Side-chain changes in a nanobody modelled against YjcQ

The target was the bacterial protein YjcQ, represented by this sequence: MDNFKIIYKILKSLEKNMGNEEFEIESISAQQLKISYEQWEQLLIMLYDAGYITGIVASQDMEEKFKHIIEPINPSITLRGMEYLASNSFMAKAREVLKMVGDII

The binder was a 118-residue nanobody, which started as: QVQLVESGGGLVRPGGSLRLSCAASGSISSIVTMGWYRQAPGKQRELVARITNDDYKSYADSVKGRFTISRDNAKNAVYLQMNSLKPEDTAVYYCNAATIGKRLEHYWGQGTQVTVSS

A model of the two together, with the target as the first chain:
Amino acid sequence: MDNFKIIYKILKSLEKNMGNEEFEIESISAQQLKISYEQWEQLLIMLYDAGYITGIVASQDMEEKFKHIIEPINPSITLRGMEYLASNSFMAKAREVLKMVGDII
Amino acid sequence: QVQLVESGGGLVRPGGSLRLSCAASGSISSIVTMGWYRQAPGKQRELVARITNDDYKSYADSVKGRFTISRDNAKNAVYLQMNSLKPEDTAVYYCNAATIGKRLEHYWGQGTQVTVSS
Repeated sequence: MDNFKIIYKILKSLEKNMGNEEFEIESISAQQLKISYEQWEQLLIMLYDAGYITGIVASQDMEEKFKHIIEPINPSITLRGMEYLASNSFMAKAREVLKMVGDII
Repeated sequence: QVQLVESGGGLVRPGGSLRLSCAASGSISSIVTMGWYRQAPGKQRELVARITNDDYKSYADSVKGRFTISRDNAKNAVYLQMNSLKPEDTAVYYCNAATIGKRLEHYWGQGTQVTVSS
């Protein structure tokens, strides 16, 4: 549940800021989301691999278990990501919980 | 902008030790990770060790138990203690810092050569 609440916040922020050249990725940073940098990195890569966001470049050397982000990134939500945000049951539950605790309107 | 200066490379025999240092300067308050990458001739640059601003440390499997990353926040420096060095550790070692703001940015040092040979 906590991961889906974080995913909701990331996708919703990217959706609200489509075309906003003043948008700062720091606003959805690991620190702002209150998660570890490693978790944040893996969630972004997972969203990219699922086709929900673009603007991520991740690499994995032959000896590493996980991919890492080592290039500049500027993530954007895709149409598929907007559909996921709007129609997925985990996203609906995440929205309801976040509204209940006053984290979003 | 972040500037990174490495030092401590050199030539050592197998089984020897080296300590790499990297000092960060400039706009350092936005740094979220610092770490070490290496590149041998004809190979891709690979992660060796990384430390986050909340002190989580990660290592490539090939160096686990032999290399230790650490940080001195007062000096804005990161260190790589390299023990039990092998010829396979021969590479140019690069300091890296990631910053977050409008974008996630990566900054690189110039590199320091480490050569492990008989």

The site on YjcQ spanned helices and loops, mixing acidic residues such as Glu38 and Glu41 with the nonpolar surfaces of Ile25, Tyr37, Trp40 and the loop from Ile69 to Ile73. At the outset, the binder's CDR1 and CDR2 gathered around the target's Tyr37, while CDR3 lay against the segments containing Ile25 and Ile73. Residues are numbered sequentially along each chain, not by an antibody scheme. All structures and changes in binding were computational predictions, and none was measured. Each design was made from, and compared with, the best so far, here called the working design.

With S58R, the binder was predicted to hold the target more firmly. Ser58 in CDR2 had made no lasting contact, whereas arginine formed a salt bridge with the target's Glu38 and rested against Phe66. The binder's framework Tyr37 also met the target's His68. A long, positive side chain probably suited this position because it could reach an acidic surface that serine could not. The change was kept.

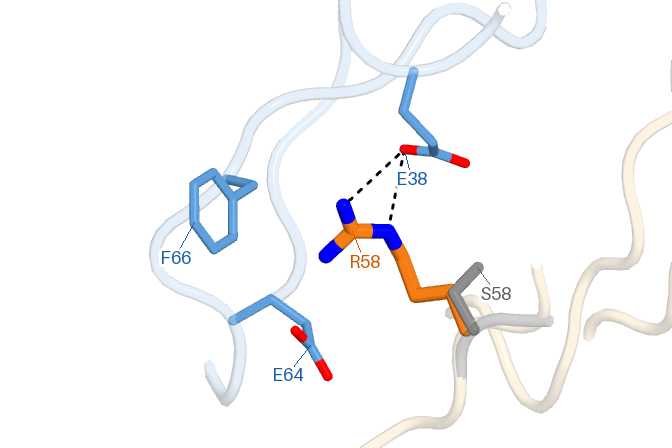
S58R beside the target's Glu38, Glu64 and Phe66, with the old side chain gray, the new one orange and target residues blue. The close-ups each come from a single predicted structure, whose polar contacts are dashed; a bond that most other predictions lack is treated as absent in the text.

The pairing of T33V and H106F registered a possible gain in predicted affinity. In CDR1, Val33 lay against the target's Tyr37 as threonine had. In CDR3, Phe106 gave up histidine's hydrogen bond to the Ile69 backbone but covered more of that target loop, from Ile69 to Pro72. The wider nonpolar contact may have outweighed this loss and that of a backbone hydrogen bond between the binder's Leu104 and the target's Ile73, although neither change was tested alone. Both entered the working design.

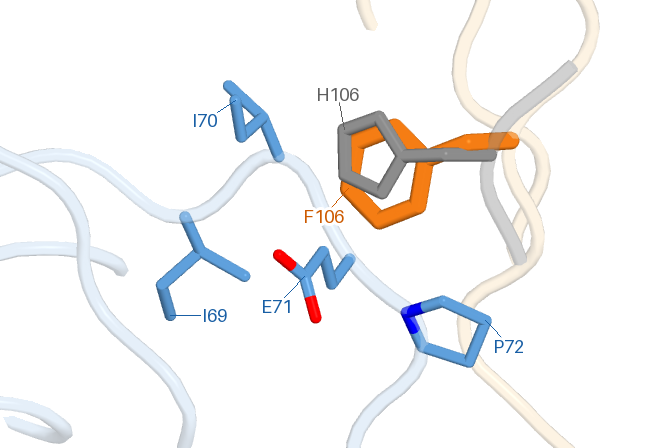
H106F with the target's Ile69, Ile70, Glu71 and Pro72.

After F106M, the binder was expected to bind about as before. Methionine covered the same target residues as phenylalanine, suggesting that a flexible hydrophobic chain could stand in for the ring. Elsewhere, the binder's Leu104 regained its backbone bond to the target's Ile73, while Lys102 lost one to the Glu21 backbone. Phe106 was retained.

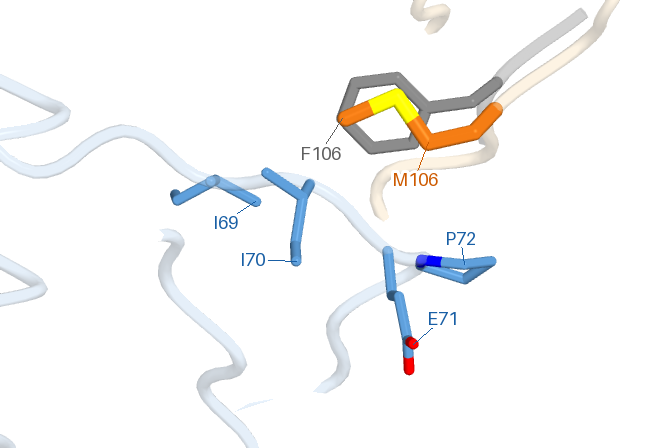
F106M with the target loop from Ile69 to Pro72.

The variant combining T52W and K102T showed far poorer predicted binding and could not be placed reliably on the target. Thr52 in CDR2 had touched the target's Tyr37, while Lys102 in CDR3 had lain along Glu24 and hydrogen-bonded to the backbones of Glu21 and Ile25. Tryptophan may have been too bulky, or threonine may have lacked lysine's reach and charge in an acidic region. Neither was kept.

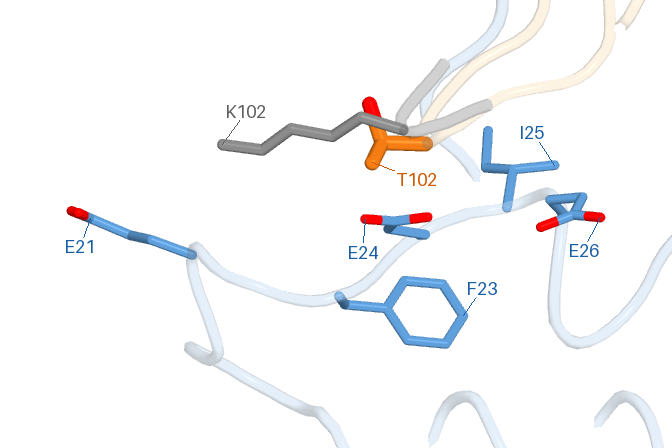
K102T overlaid on the earlier pose, near the target's Glu21, Glu24 and Ile25.

With R50M and R58Q, the modelled hold on the target was much weaker, and no dependable arrangement emerged. Both CDR2 arginines had formed salt bridges with the target's Glu38, and Arg50 also with Glu41. Methionine and glutamine are fairly long but neutral, so the loss of charge pairing was the likely cause. The arginines stayed.

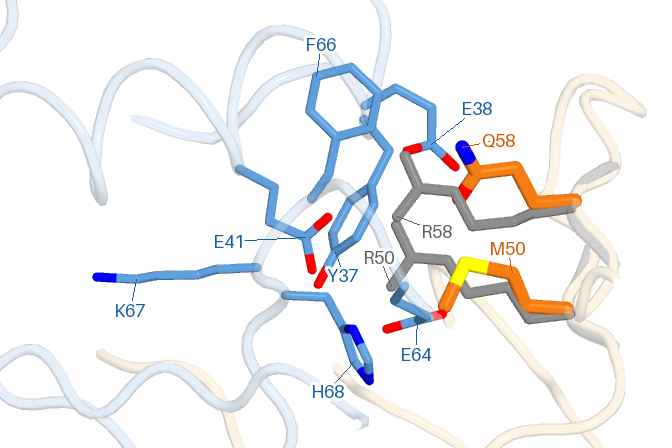
R50M and R58Q overlaid on the earlier pose, near the target's Glu38, Glu41 and Glu64.

For T52H with I100L, the model signalled a large loss of affinity and left the binder's position uncertain. Ile100 in CDR3 had nestled among the target's Ile25, Glu26, Ser29 and Trp40. Leucine is similarly hydrophobic but branches differently, and histidine put a ring where the small Thr52 had met the target's Tyr37. Either could have spoiled a close fit, and both were discarded.

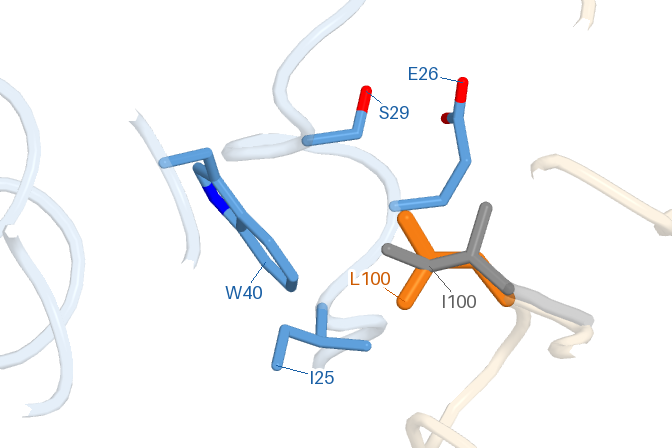
I100L among the target's Ile25, Glu26, Ser29 and Trp40.

Once R50I and D54S were introduced, the binder was predicted to bind far less readily, with no trustworthy model of the complex. Isoleucine could not replace Arg50's salt bridges to the target's Glu38 and Glu41, and serine shortened a CDR2 side chain that had touched the target's Ser36. The lost positive charge was a plausible cause, though its share could not be separated. The pair was dropped.

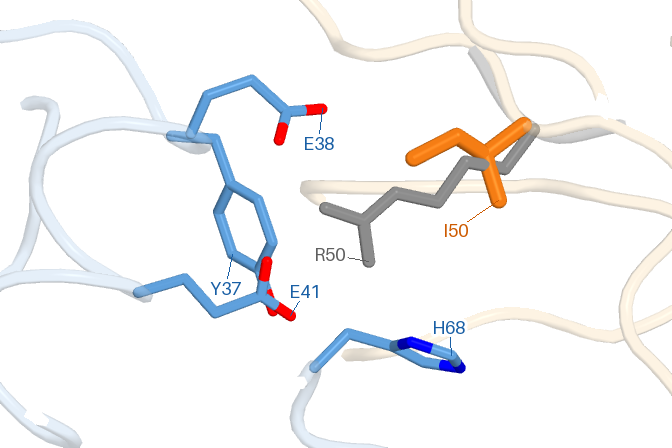
R50I overlaid on the earlier pose, beside the target's Tyr37, Glu38 and Glu41.

The design carrying L104Y and F106N showed poorer computed binding. Leu104 in CDR3 had rested on the target's Trp40 and Ile73. Tyrosine preserved these contacts, extended to Ile69 and Glu71, and hydrogen-bonded to the target's Tyr37. However, the small, polar Asn106 only grazed Ile70 and Glu71, and the binder's Gly101 lost its backbone bond to the target's Ile25. The added contacts apparently did not offset weaker nonpolar cover and a disturbed loop, and neither change was adopted.

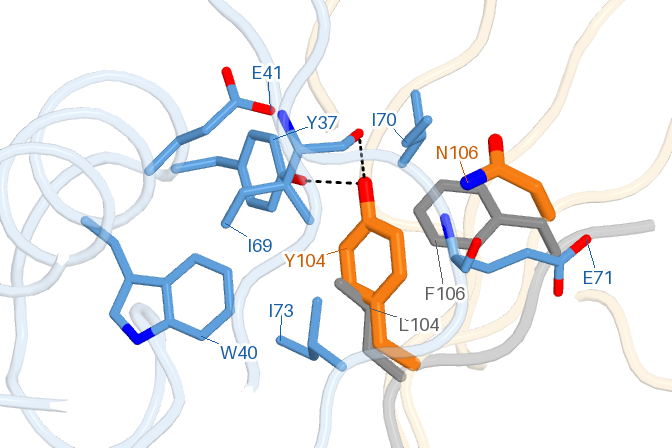
L104Y and F106N with the target's Tyr37, Trp40, Ile69, Ile70, Glu71 and Ile73.

With R50P, the binder was expected to hold the target far less firmly, and its placement became unreliable. This change isolated the arginine that had bridged the target's Glu38 and Glu41. Proline removed the charge, as methionine and isoleucine had, but it also restricts the backbone and may have distorted the strand. Arg50 remained.

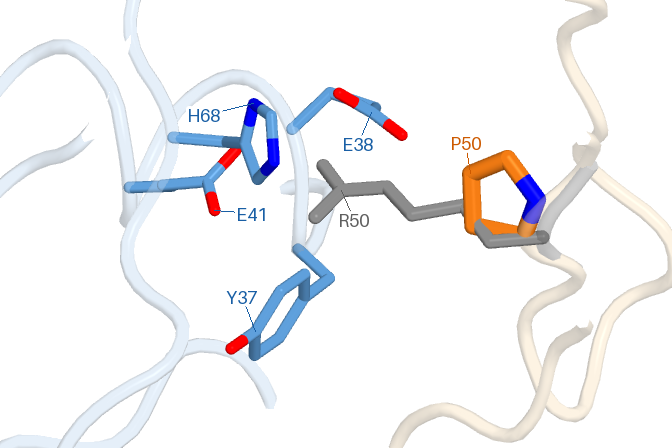
R50P overlaid on the earlier pose, beside the target's Tyr37, Glu38 and Glu41.

Combining L104I and F106W pointed to a steep fall in predicted affinity, without a credible bound structure. Both positions remained hydrophobic, so nonpolar character alone appeared insufficient. Isoleucine's branch near the backbone may have fitted poorly against the target's Trp40 and Ile73, or tryptophan may have been too large for the Ile69 to Pro72 surface. The working design was unchanged.

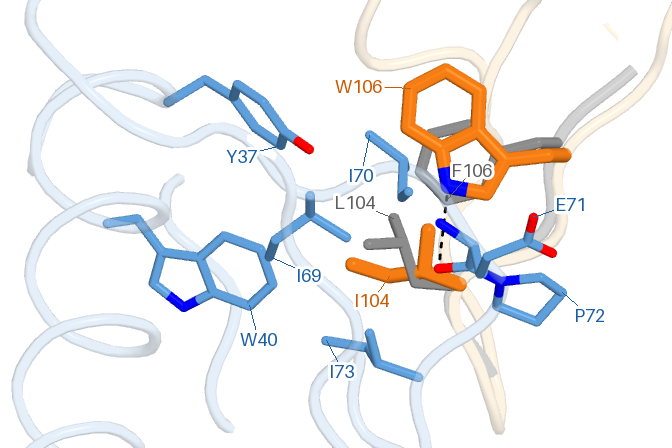
L104I and F106W near the target's Trp40 and its loop from Ile69 to Ile73.

After V32T and R50I, the binder was modelled as binding much less readily and could not be positioned with confidence. Threonine resembles valine in shape, but introduced a hydroxyl where Val32 in CDR1 had met the target's Tyr37. Since every replacement of Arg50 had fared similarly, losing its bridges to Glu38 and Glu41 could explain the result without any contribution from V32T. Neither was retained.

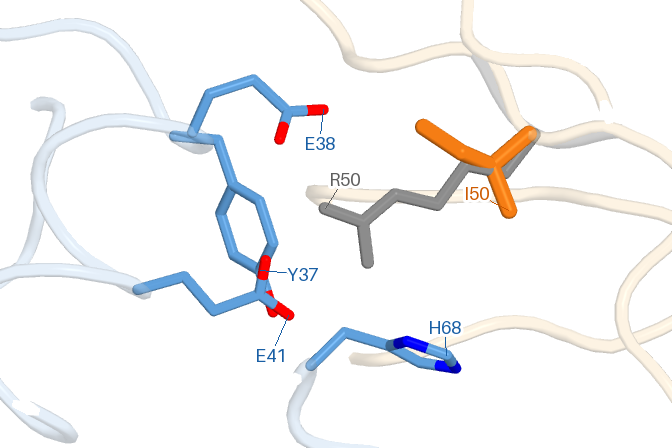
R50I overlaid on the earlier pose, with the target's Tyr37, Glu38, Glu41 and His68.

The Y56G variant showed better predicted binding. Tyr56 in CDR2 had leaned on the target's Glu38, and glycine made no persistent contact. Its neighbours gained instead: Asp54 hydrogen-bonded to the backbone of the target's Tyr37, Arg58 formed a salt bridge with Glu41, and framework Leu47 reached the target's His68. Removing the ring, or freeing the backbone, may have let CDR2 settle more favorably. Gly56 was carried forward.

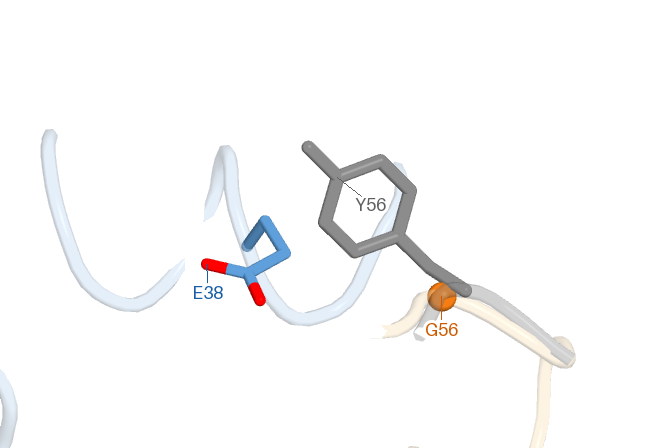
Y56G beside the target's Glu38.

With D54G, the predicted hold on the target weakened greatly. Glycine lost Asp54's contact with the target's Ser36 and its hydrogen bond to the Tyr37 backbone. The binder's Arg50 and Arg58 also lost their salt bridges to Glu38, and Arg58 its bridge to Glu64. Although an acidic residue might seem ill suited to this site, Asp54 appeared to hold CDR2 in position for those interactions, and it stayed.

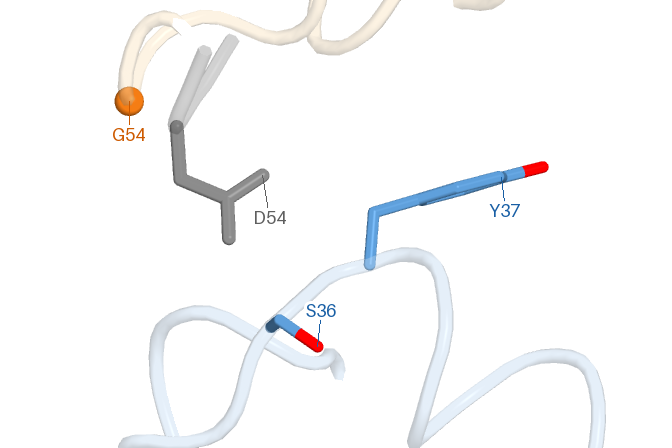
D54G beside the target's Ser36 and Tyr37.

For V32F, the computed outcome was a large loss of affinity, and no convincing complex was found. Val32 had sat against the target's Tyr37, close to where the binder's Thr33 and Thr52 had originally met the same residue. Phenylalanine probably required more room than this shared surface allowed, so valine was retained.

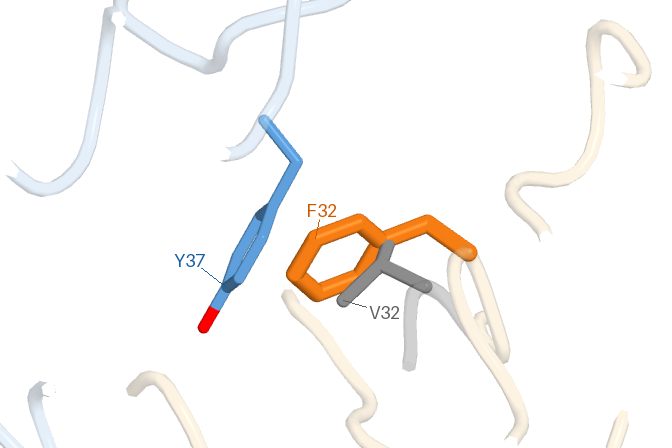
V32F beside the target's Tyr37.

Given A98G and E105D in CDR3, the binder was predicted to bind more readily. Position 98 had no sustained target contact before or after, and Asp105 only brushed the target's Pro72, as glutamate had. These contacts did not explain the gain. A shift in the loop was possible, since the binder's Arg103 now met Asn74 and Leu104 recovered its backbone bond to Ile73, while Phe106 left Pro72. Both changes were kept.

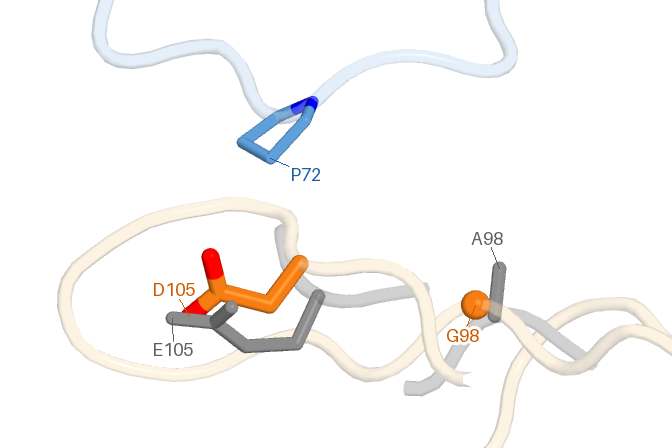
A98G and E105D with the target's Pro72.

The variant with V33T and R103I showed better modelled binding. Thr33, the starting residue, touched the target's Tyr37 just as valine had, and Ile103 in CDR3 took over arginine's contact with Asn74. Elsewhere, the binder's Arg58 exchanged its bonds to Glu41 and the Phe66 backbone for hydrogen bonding and close contact with the target's His68. The contacts offered no clear reason for the improvement, nor could either change be credited alone. Both joined the working design.

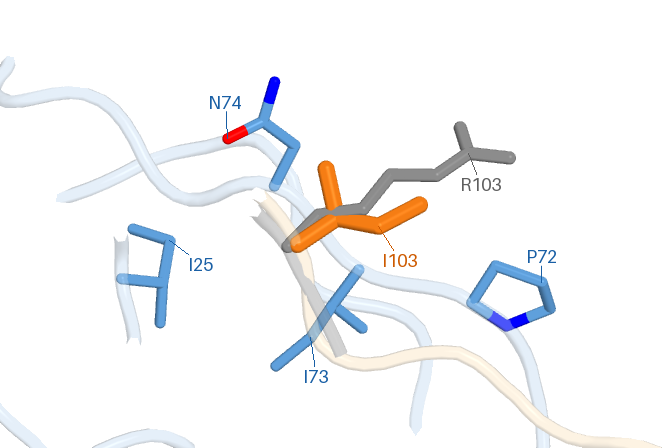
R103I near the target's Ile25, Pro72, Ile73 and Asn74.

With D105L and F106V, the binder was expected to hold the target much less firmly. Leu105 lay against the target's Pro72 as aspartate had. Val106 touched Ile70, Glu71 and Pro72 but no longer reached Ile69, and the binder's Arg58 lost its hydrogen bond to His68 while regaining its earlier partners. Valine may have been too short, although leucine's effect could not be excluded. Both were set aside.

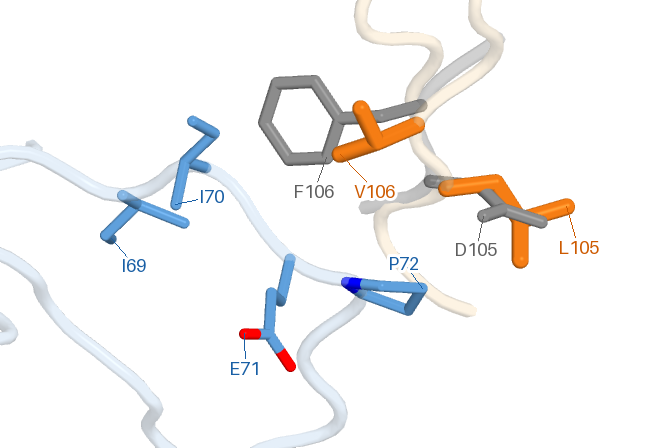
D105L and F106V with the target loop from Ile69 to Pro72.

The best design overall therefore carried Y56G, S58R, A98G, R103I, E105D and H106F. It was predicted to bind far better than the starting nanobody, through a confidently modelled interface, and had this sequence: QVQLVESGGGLVRPGGSLRLSCAASGSISSIVTMGWYRQAPGKQRELVARITNDDGKRYADSVKGRFTISRDNAKNAVYLQMNSLKPEDTAVYYCNAGTIGKILDFYWGQGTQVTVSS

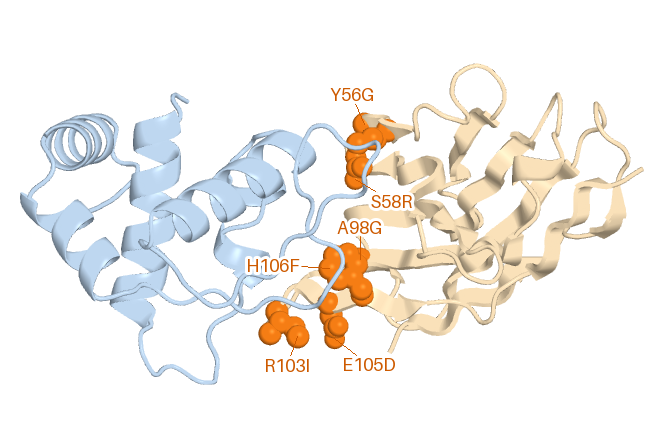
The final complex, with the target pale blue, the binder pale orange and side chains differing from the start as orange spheres.

Taken together, the predictions favored positive charge facing the target's acidic residues: Arg50 against Glu38 and Glu41, and Arg58 against Glu38 and Glu64. These appeared to be supported by Asp54 bonding to the target's backbone and by glycine at binder position 56. Around the target's Tyr37, compact side chains were preferred, with valine at binder position 32, threonine or valine at 33 and threonine at 52.

In CDR3, the favored arrangement combined backbone hydrogen bonds from Gly101, Lys102 and Leu104 with closely fitted hydrophobic side chains. Ile100 and Leu104 met the target's Trp40, and phenylalanine or methionine at 106 covered its Ile69 and Ile70. The predictions argued against replacing Arg50, removing the Asp54 side chain or placing rings at 32 and 52. They also discouraged reshaping positions 100 and 104 or putting small or very bulky residues at 106, although the evidence for these positions, as for 52, came only from paired changes.